Engineer: The target is phosphopantetheine adenylyltransferase from Planctomycetota.

Target sequence: MTRSDSRVAVYTGSFDPITLGHLNVIERSSKLVDKLIVGIGINSEKSHLFPPEERVELVTQATSQIGNVEVRAFSNLAVEFVRHCGARVMIRGVRPLTDLAGEFTMMMANRHLDPGIETVFLMADEEFAHVSSSLIKQITPLASDEMLARFVPRSIIPALRQRIRGKS

Starting binder: MVRTETVEVDDLEDLAEKVVEAYRELKEEYPDVNVIVAVPLDGGIFDIYYFLEEGGEGVEEGRYRER

Predicted complex (target, then binder):
């Protein structure tokens, strides 16, 4: 790789919704590279709180002050998406309580599919180790905006309340 | 700064357990450790790289893809 090469990495996930744990990983990853692309996977067959277009908007809003972050949705294989972004590095955010063996399984599968793509794991700060989309869904009907802002970017709170109101 | 370990594991669950244990030990001495790269070798052997982000030195060495 020549010295003029731009260092591009891709951070993939569902972001449904984006949490402060995700934002922590994004902020720290953005300092390690010239450009960080946040990839929102839409080929998951699980029920999602937000449609993909709204997830892109919410993540874009939450990361708007980070100058080298771009947000894109993708529906193909993650390694194909990474390659199409001009990157060779896929970042995965992990928490100490996350099933790390599952992440390593996906790493090995991705290496088999494209050995030129390396997976880098970035551990979320411990203060966010317990923040998950499931937790956010549970606490939103009960928590004030100030309480929610300890778990999610403040910018997404109106959308979160709209999606979750009456569903709990 | 980069800390490297070579581990031999029975399966990926064993790998995960070893990595979590090492990370927790490193975190005690290096609170900023939080980037991990796992490189598979032959025969269930992995090289694990832990990037220590202390003092900016780790950030430059933490160009994990460069060397």
């Amino acid at each position: 790789m020549t010295r003029s090469d731009s260092r591009v990495a891709v951070y993939t996930g569902s972001f449904d919704p984006i949490t402060l744990g995700h934002l922590n990983v994004i902020e720290r990853s953005s300092k390690l590279v010239d450009k960080l692309i946040v990839g929102i996977g839409i080929n998951s067959e699980k029920s999602h709180l937000f449609p993909p277009e709204e997830r892109v908007e919410l993540v874009t809003q939450a990361t708007s002050q980070i100058g080298n972050v771009e947000v894109r949705a993708f529906s193909n294989l993650a390694v194909e998406f990474v390659r199409h972004c001009g990157a060779r590095v896929m970042i995965r955010g992990v928490r100490p309580l996350t099933d790390l063996a599952g992440e390593f399984t996906m790493m090995m599968a991705n290496r088999h599919l494209d050995p030129g793509i390396e997976t880098v794991f970035l551990m979320a700060d411990e203060e966010f180790a317990h923040v998950s989309s499931s937790l956010i869904k549970q606490i939103t009907p009960l928590a004030s905006d100030e309480m929610l802002a300890r778990f999610v970017p403040r910018s997404i709170i109106p959308a979160l309340r709209q999606r979750i109101r009456g569903k709990s | 700064m980069v800390r490297t370990e070579t581990v031999e594991v029975d399966d990926l669950e064993d790998l995960a357990e070893k990595v979590v244990e090492a990370y927790r030990e490193l975190k005690e001495e290096y609170p900023d450790v939080n980037v991990i790269v796992a490189v598979p070798l032959d025969g269930g052997i992995f090289d694990i790289y832990y990037f220590l982000e202390e003092g900016g030195e780790g950030v430059e060495e933490g160009r994990y893809r460069e060397r």

Analyst: All structures and binding effects here are a model's plausible estimates, computed rather than measured.

Engineer: What does Phe51Leu do to the binder?

Analyst: It is predicted to be neutral. Neither side chain on this third-strand position keeps in touch with the target, although the pose shifts. The starting design remains the current lead.

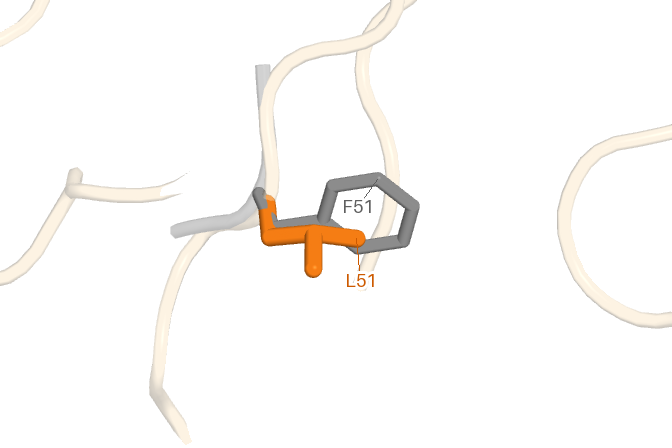
Phe51Leu, with the old side chain gray and the new one orange; target residues, blue in close-ups, are too distant to appear. The close-ups each come from a single predicted structure, whose polar contacts are dashed; the text follows the consensus of the predictions, so the two can differ.

Engineer: What about Val35Trp?

Analyst: Predicted affinity decreases sharply. Val35, on the second strand, rests against the target's Leu122. With tryptophan the model cannot place the binder reliably, possibly because the ring is too bulky.

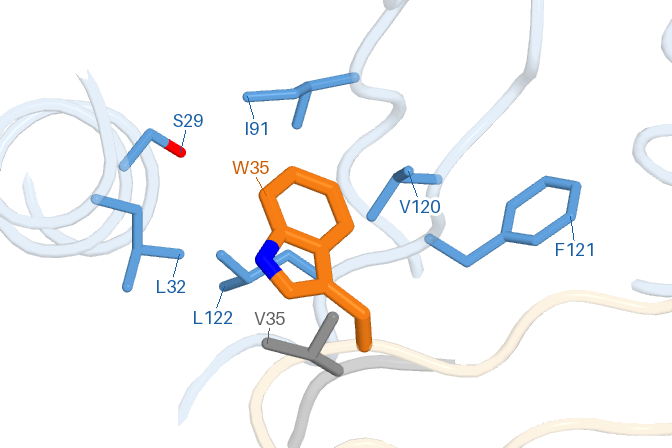
Val35Trp among target residues including Leu32, Val120 and Leu122.

Engineer: And Ala38Glu, along the same strand?

Analyst: It is computed to be strongly unfavorable. Ala38 touches the target's Met107, and glutamate leaves the binding mode uncertain. A larger, charged group probably suits this greasy spot poorly.

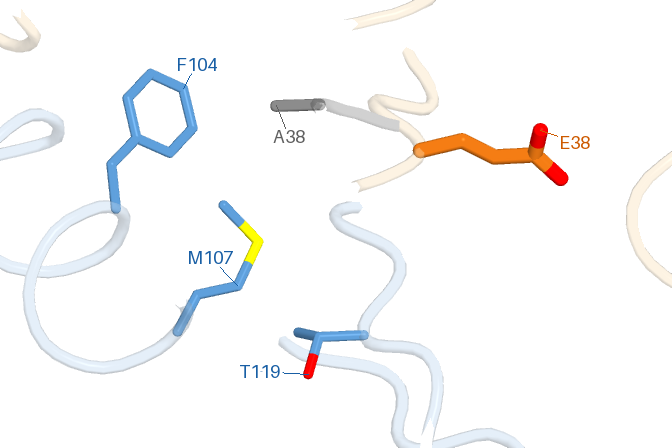
Ala38Glu beside the target's Phe104, Met107 and Thr119.

Engineer: How does Phe46Lys fare?

Analyst: The predicted effect is negative. The third strand's Phe46 lies against the target's Met108, while the lysine candidate has no dependable docking. Trading a hydrophobic ring for a charge likely spoils that contact.

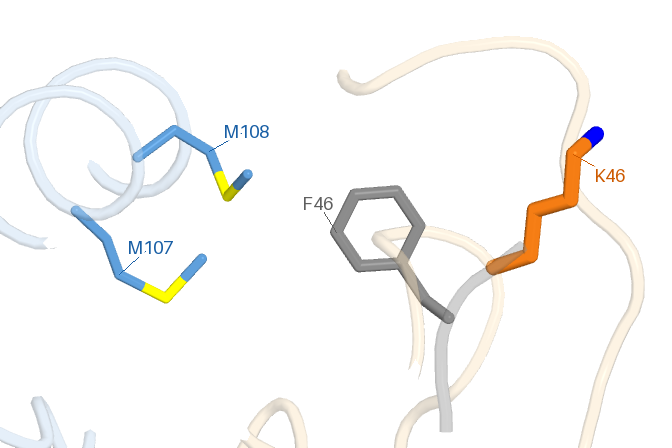
Phe46Lys near the target's Met107 and Met108.

Engineer: What happens with Glu60His?

Analyst: Predicted affinity increases. Glu60, on the fourth strand, has no lasting partner. Histidine leans on the target's Arg7 and hydrogen-bonds to its Val8 backbone, which may explain the gain. This becomes the current lead.

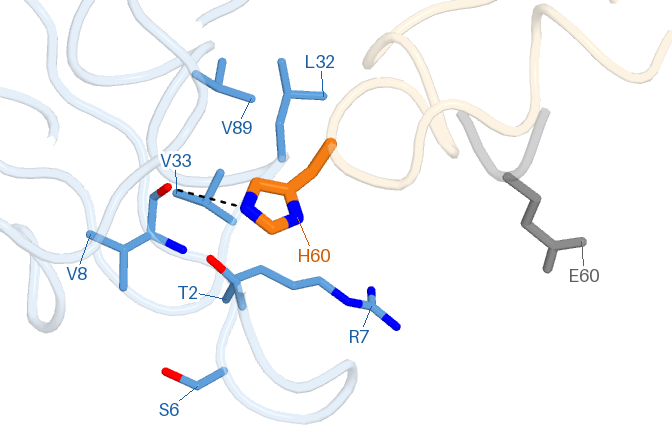
Glu60His with target residues including Arg7, Val8 and Leu32.

Engineer: What does Val39Arg do on top of that?

Analyst: It is predicted to be beneficial and is carried forward. The second strand's Val39 only grazes the target's Arg111 and Glu118, whereas arginine reaches Glu118 and forms a salt bridge, the likely source of improvement. The binder's Tyr64 also meets Glu118, while its Asn34 stops nestling against the target's Arg28.

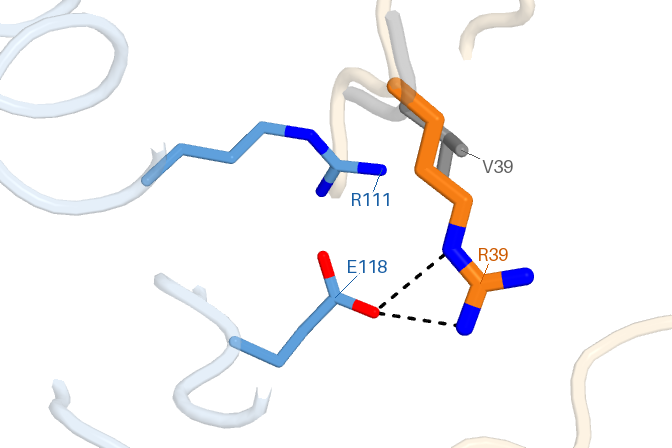
Val39Arg with the target's Arg111 and Glu118.

Engineer: And Asn34Ala+Tyr50Phe+Gly58Glu?

Analyst: The combination is computed to be favorable, so all three join the current lead. Second-strand position 34 loses its hydrogen bond to the target's Arg28 but keeps its backbone bond to Met123. Positions 50 and 58 have no regular partners before or after, and the binder's Val35 and Tyr64 let go of Leu122 and Glu118. These contacts don't explain the gain, and no single mutation can be credited.

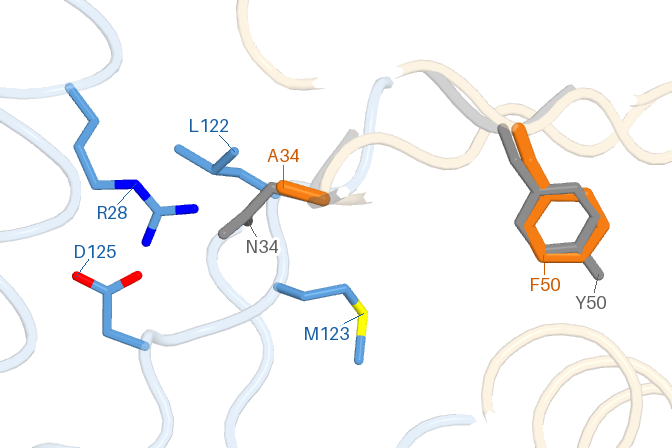
Asn34Ala and Tyr50Phe with target residues including Arg28, Leu122 and Met123.

Engineer: How about Leu12Phe+Ala34Phe+Glu61Asn?

Analyst: This candidate is predicted to be deleterious. On the binder's helix, Phe12 adds the target's Ala101 to leucine's partners Phe104, Thr105 and Met108. Phe34 gains Arg28 and Leu122, and position 61 loses a faint touch on Arg7. Meanwhile the binder's Val35 regains Leu122, but its Phe46 leaves Met108. The larger rings may disturb the fit, though the mutations aren't separated.

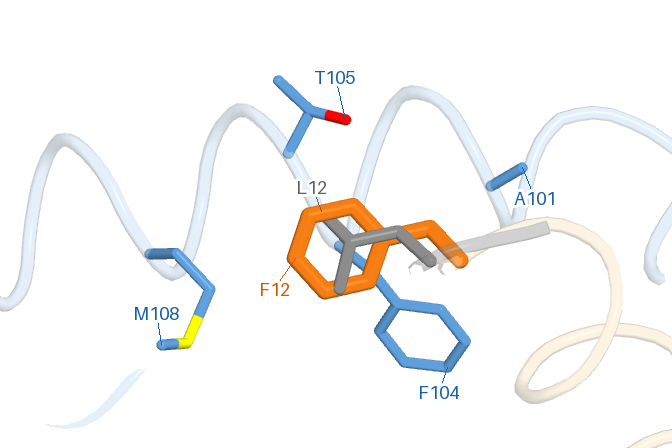
Leu12Phe against the target's Ala101, Phe104, Thr105 and Met108.

Engineer: What comes of Asp42Glu?

Analyst: Predicted affinity is essentially unchanged. This second-strand position engages the target with neither acid, so the current lead stays.

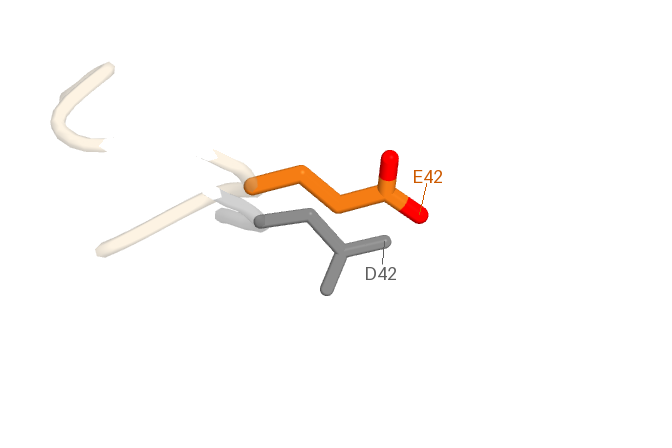
Asp42Glu, with no target residue near enough to show.

Engineer: And Leu15Lys+Ala38Pro+Glu57Ser?

Analyst: The predicted effect is strongly negative, and no trustworthy complex emerges. In the current lead, Leu15 meets the target's Phe104, Ala38 meets Met107, and the loop residue Glu57 pairs with Arg7 and touches Leu32. Lysine puts charge in a hydrophobic patch, proline can distort a strand, and serine cannot form a salt bridge. Any of these could be responsible.

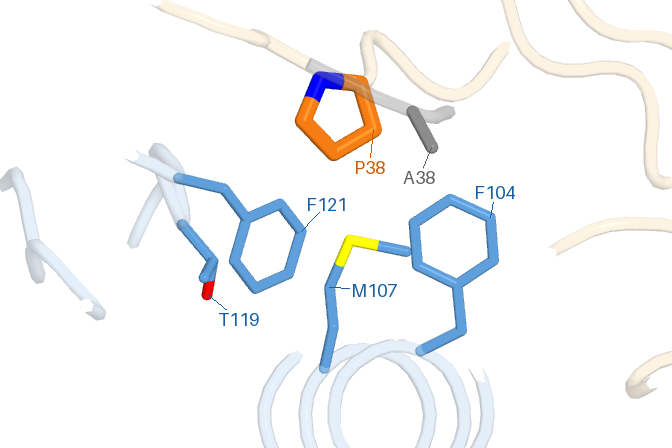
Ala38Pro near the target's Phe104, Met107, Thr119 and Phe121.

Engineer: What does Glu66Leu bring?

Analyst: An increase in predicted affinity, making it the current lead. Neither residue at this fourth-strand position holds on to the target, so the effect is presumably indirect. The binder's Ile36 gains side-chain contact with Phe121 and its Pro40 with Met107, while its Leu12 loses Phe104 and its His60 loses Arg7.

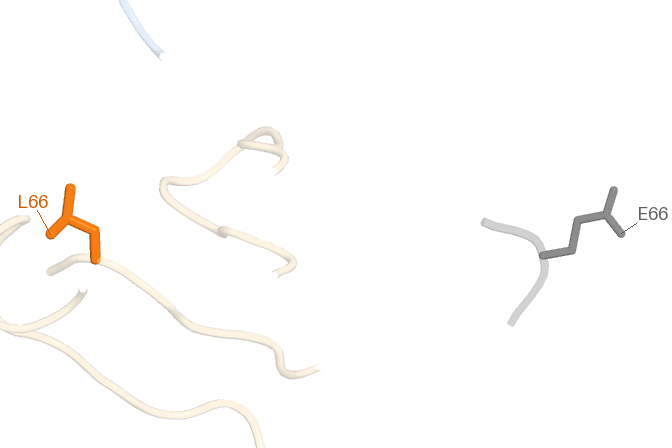
Glu66Leu, with no target residue within drawing range.

Engineer: How does Tyr23Met+Ile36Met+Glu53Gln do?

Analyst: It is computed to be very unfavorable. The helix's Met23 still touches the target's Met123. On the second strand, Met36 keeps the backbone bond to Phe121 but trades Met123 for Leu100 and Phe104. In a loop, Gln53 replaces a salt bridge to the target's Arg28 with hydrogen bonds. Losing that charge pair may matter, but this candidate doesn't isolate it.

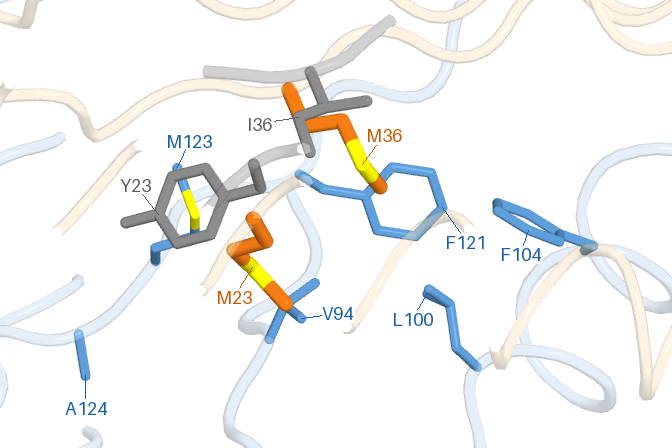
Ile36Met and Tyr23Met with target residues including Leu100, Phe104, Phe121 and Met123.

Engineer: What about Leu12Met?

Analyst: It comes out neutral in the predictions and isn't kept. Methionine retains the target's Met108 and swaps Thr105 for Phe104, apparently an even exchange between similar hydrophobic side chains.

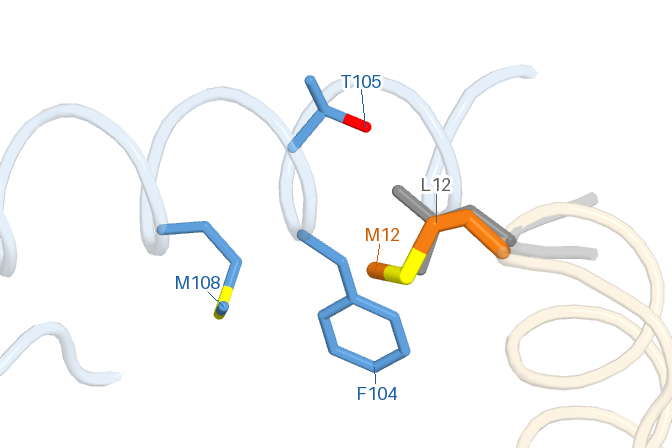
Leu12Met beside the target's Phe104, Thr105 and Met108.

Engineer: And Glu53Asp?

Analyst: Predicted affinity decreases steeply. Aspartate still forms the salt bridge with the target's Arg28 but no longer lies snugly against it. The binder's Ile36 also loses side-chain contact with Phe121, while its Glu13 gains Ala101. Charge alone seems insufficient at position 53, and glutamate's reach may matter too.

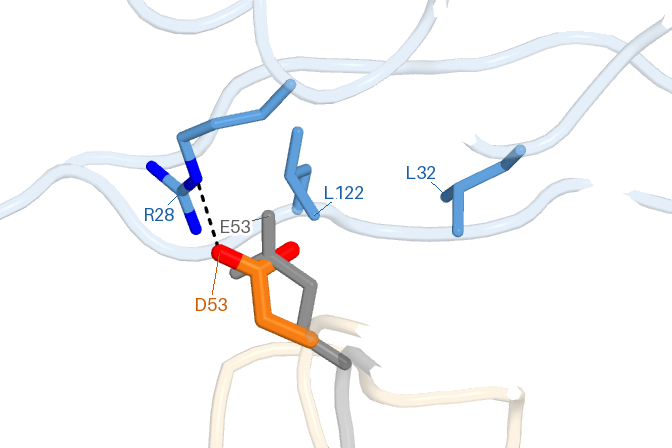
Glu53Asp with the target's Arg28, Leu32 and Leu122.

Engineer: What is the effect of Ile36Val?

Analyst: It is predicted to be neutral, so isoleucine stays. Valine keeps the backbone bond to the target's Phe121 and the contact with Met123. It gives up side-chain contact with Phe121, which suggests that this loss alone doesn't explain the Glu53Asp result.

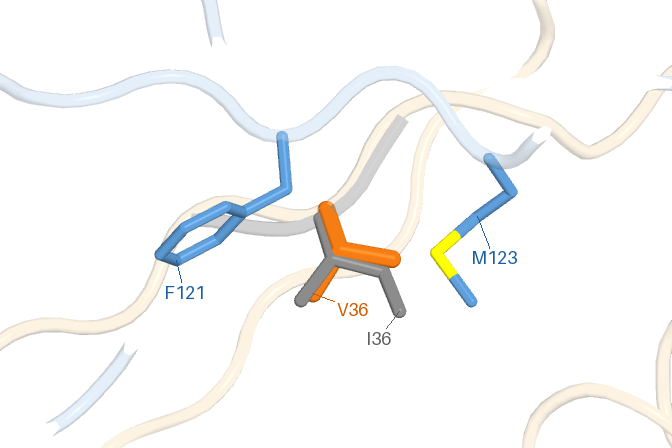
Ile36Val next to the target's Phe121 and Met123.

Engineer: And Val19Ile+Arg24Met+Ile36Trp?

Analyst: The predicted effect is negative. On the helix, position 19 loses the target's Leu100 and position 24 loses Leu97. Trp36 adds Phe104, but the binder's Ala16 parts from both Ala101 and Phe104. The extra bulk may push the helix out of place, though no one mutation can be blamed.

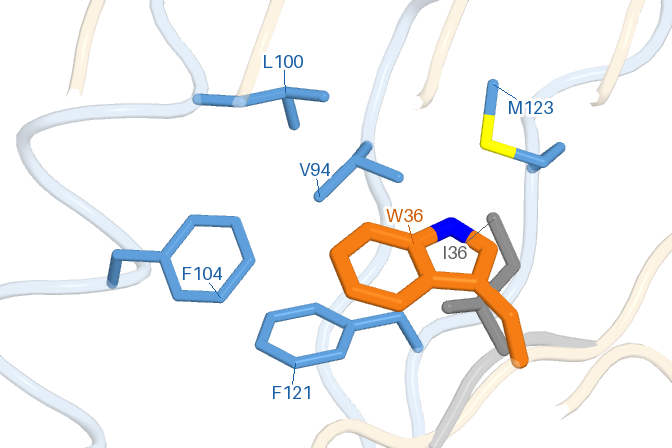
Ile36Trp among target residues including Leu100, Phe104, Phe121 and Met123.

Engineer: Which design comes out best overall?

Analyst: The one carrying Asn34Ala+Val39Arg+Tyr50Phe+Gly58Glu+Glu60His+Glu66Leu. Its predicted affinity is far above the starting design's, and its interface is modelled with confidence.

Final binder: MVRTETVEVDDLEDLAEKVVEAYRELKEEYPDVAVIVARPLDGGIFDIYFFLEEGGEEVHEGRYRLR

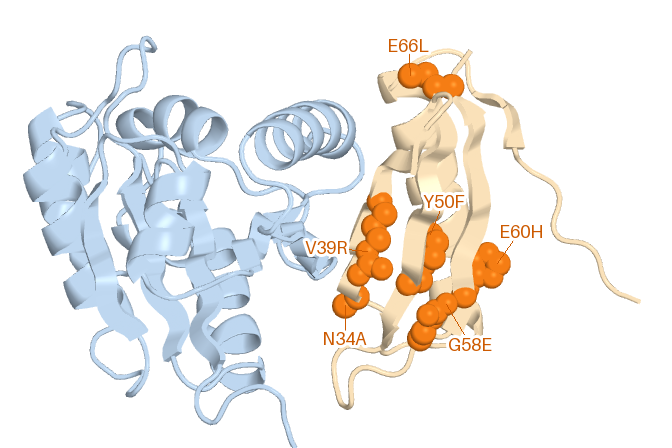
The whole final complex, with the target pale blue, the binder pale orange and the mutated side chains as orange spheres.

Engineer: So what does this target want from a binder?

Analyst: The predictions favor a strand that pairs with the target's own, through backbone bonds from binder positions 34 and 36 to Met123 and Phe121. Isoleucine or valine suits position 36, and a small alanine suits 38.

They also favor hydrophobic cover for the target's Leu100, Ala101, Phe104, Met107 and Met108, supplied by leucine or methionine at binder position 12 together with Leu15, Ala16, Val19, Pro40 and Phe46. The binder's Tyr23 covers Met123. Around that core, they prefer long charged side chains: Arg39 for the target's Glu118, despite nearby Arg111, and Glu53 for its Arg28. Histidine at 60 and leucine at 66 are favored too, although neither has a direct contact in the final model.

They argue against tryptophan at 35, glutamate at 38, lysine at 46 and shortening Glu53 to aspartate. Larger side chains at 12, 34 and 36 are also suspect, though that evidence comes only from combined mutations.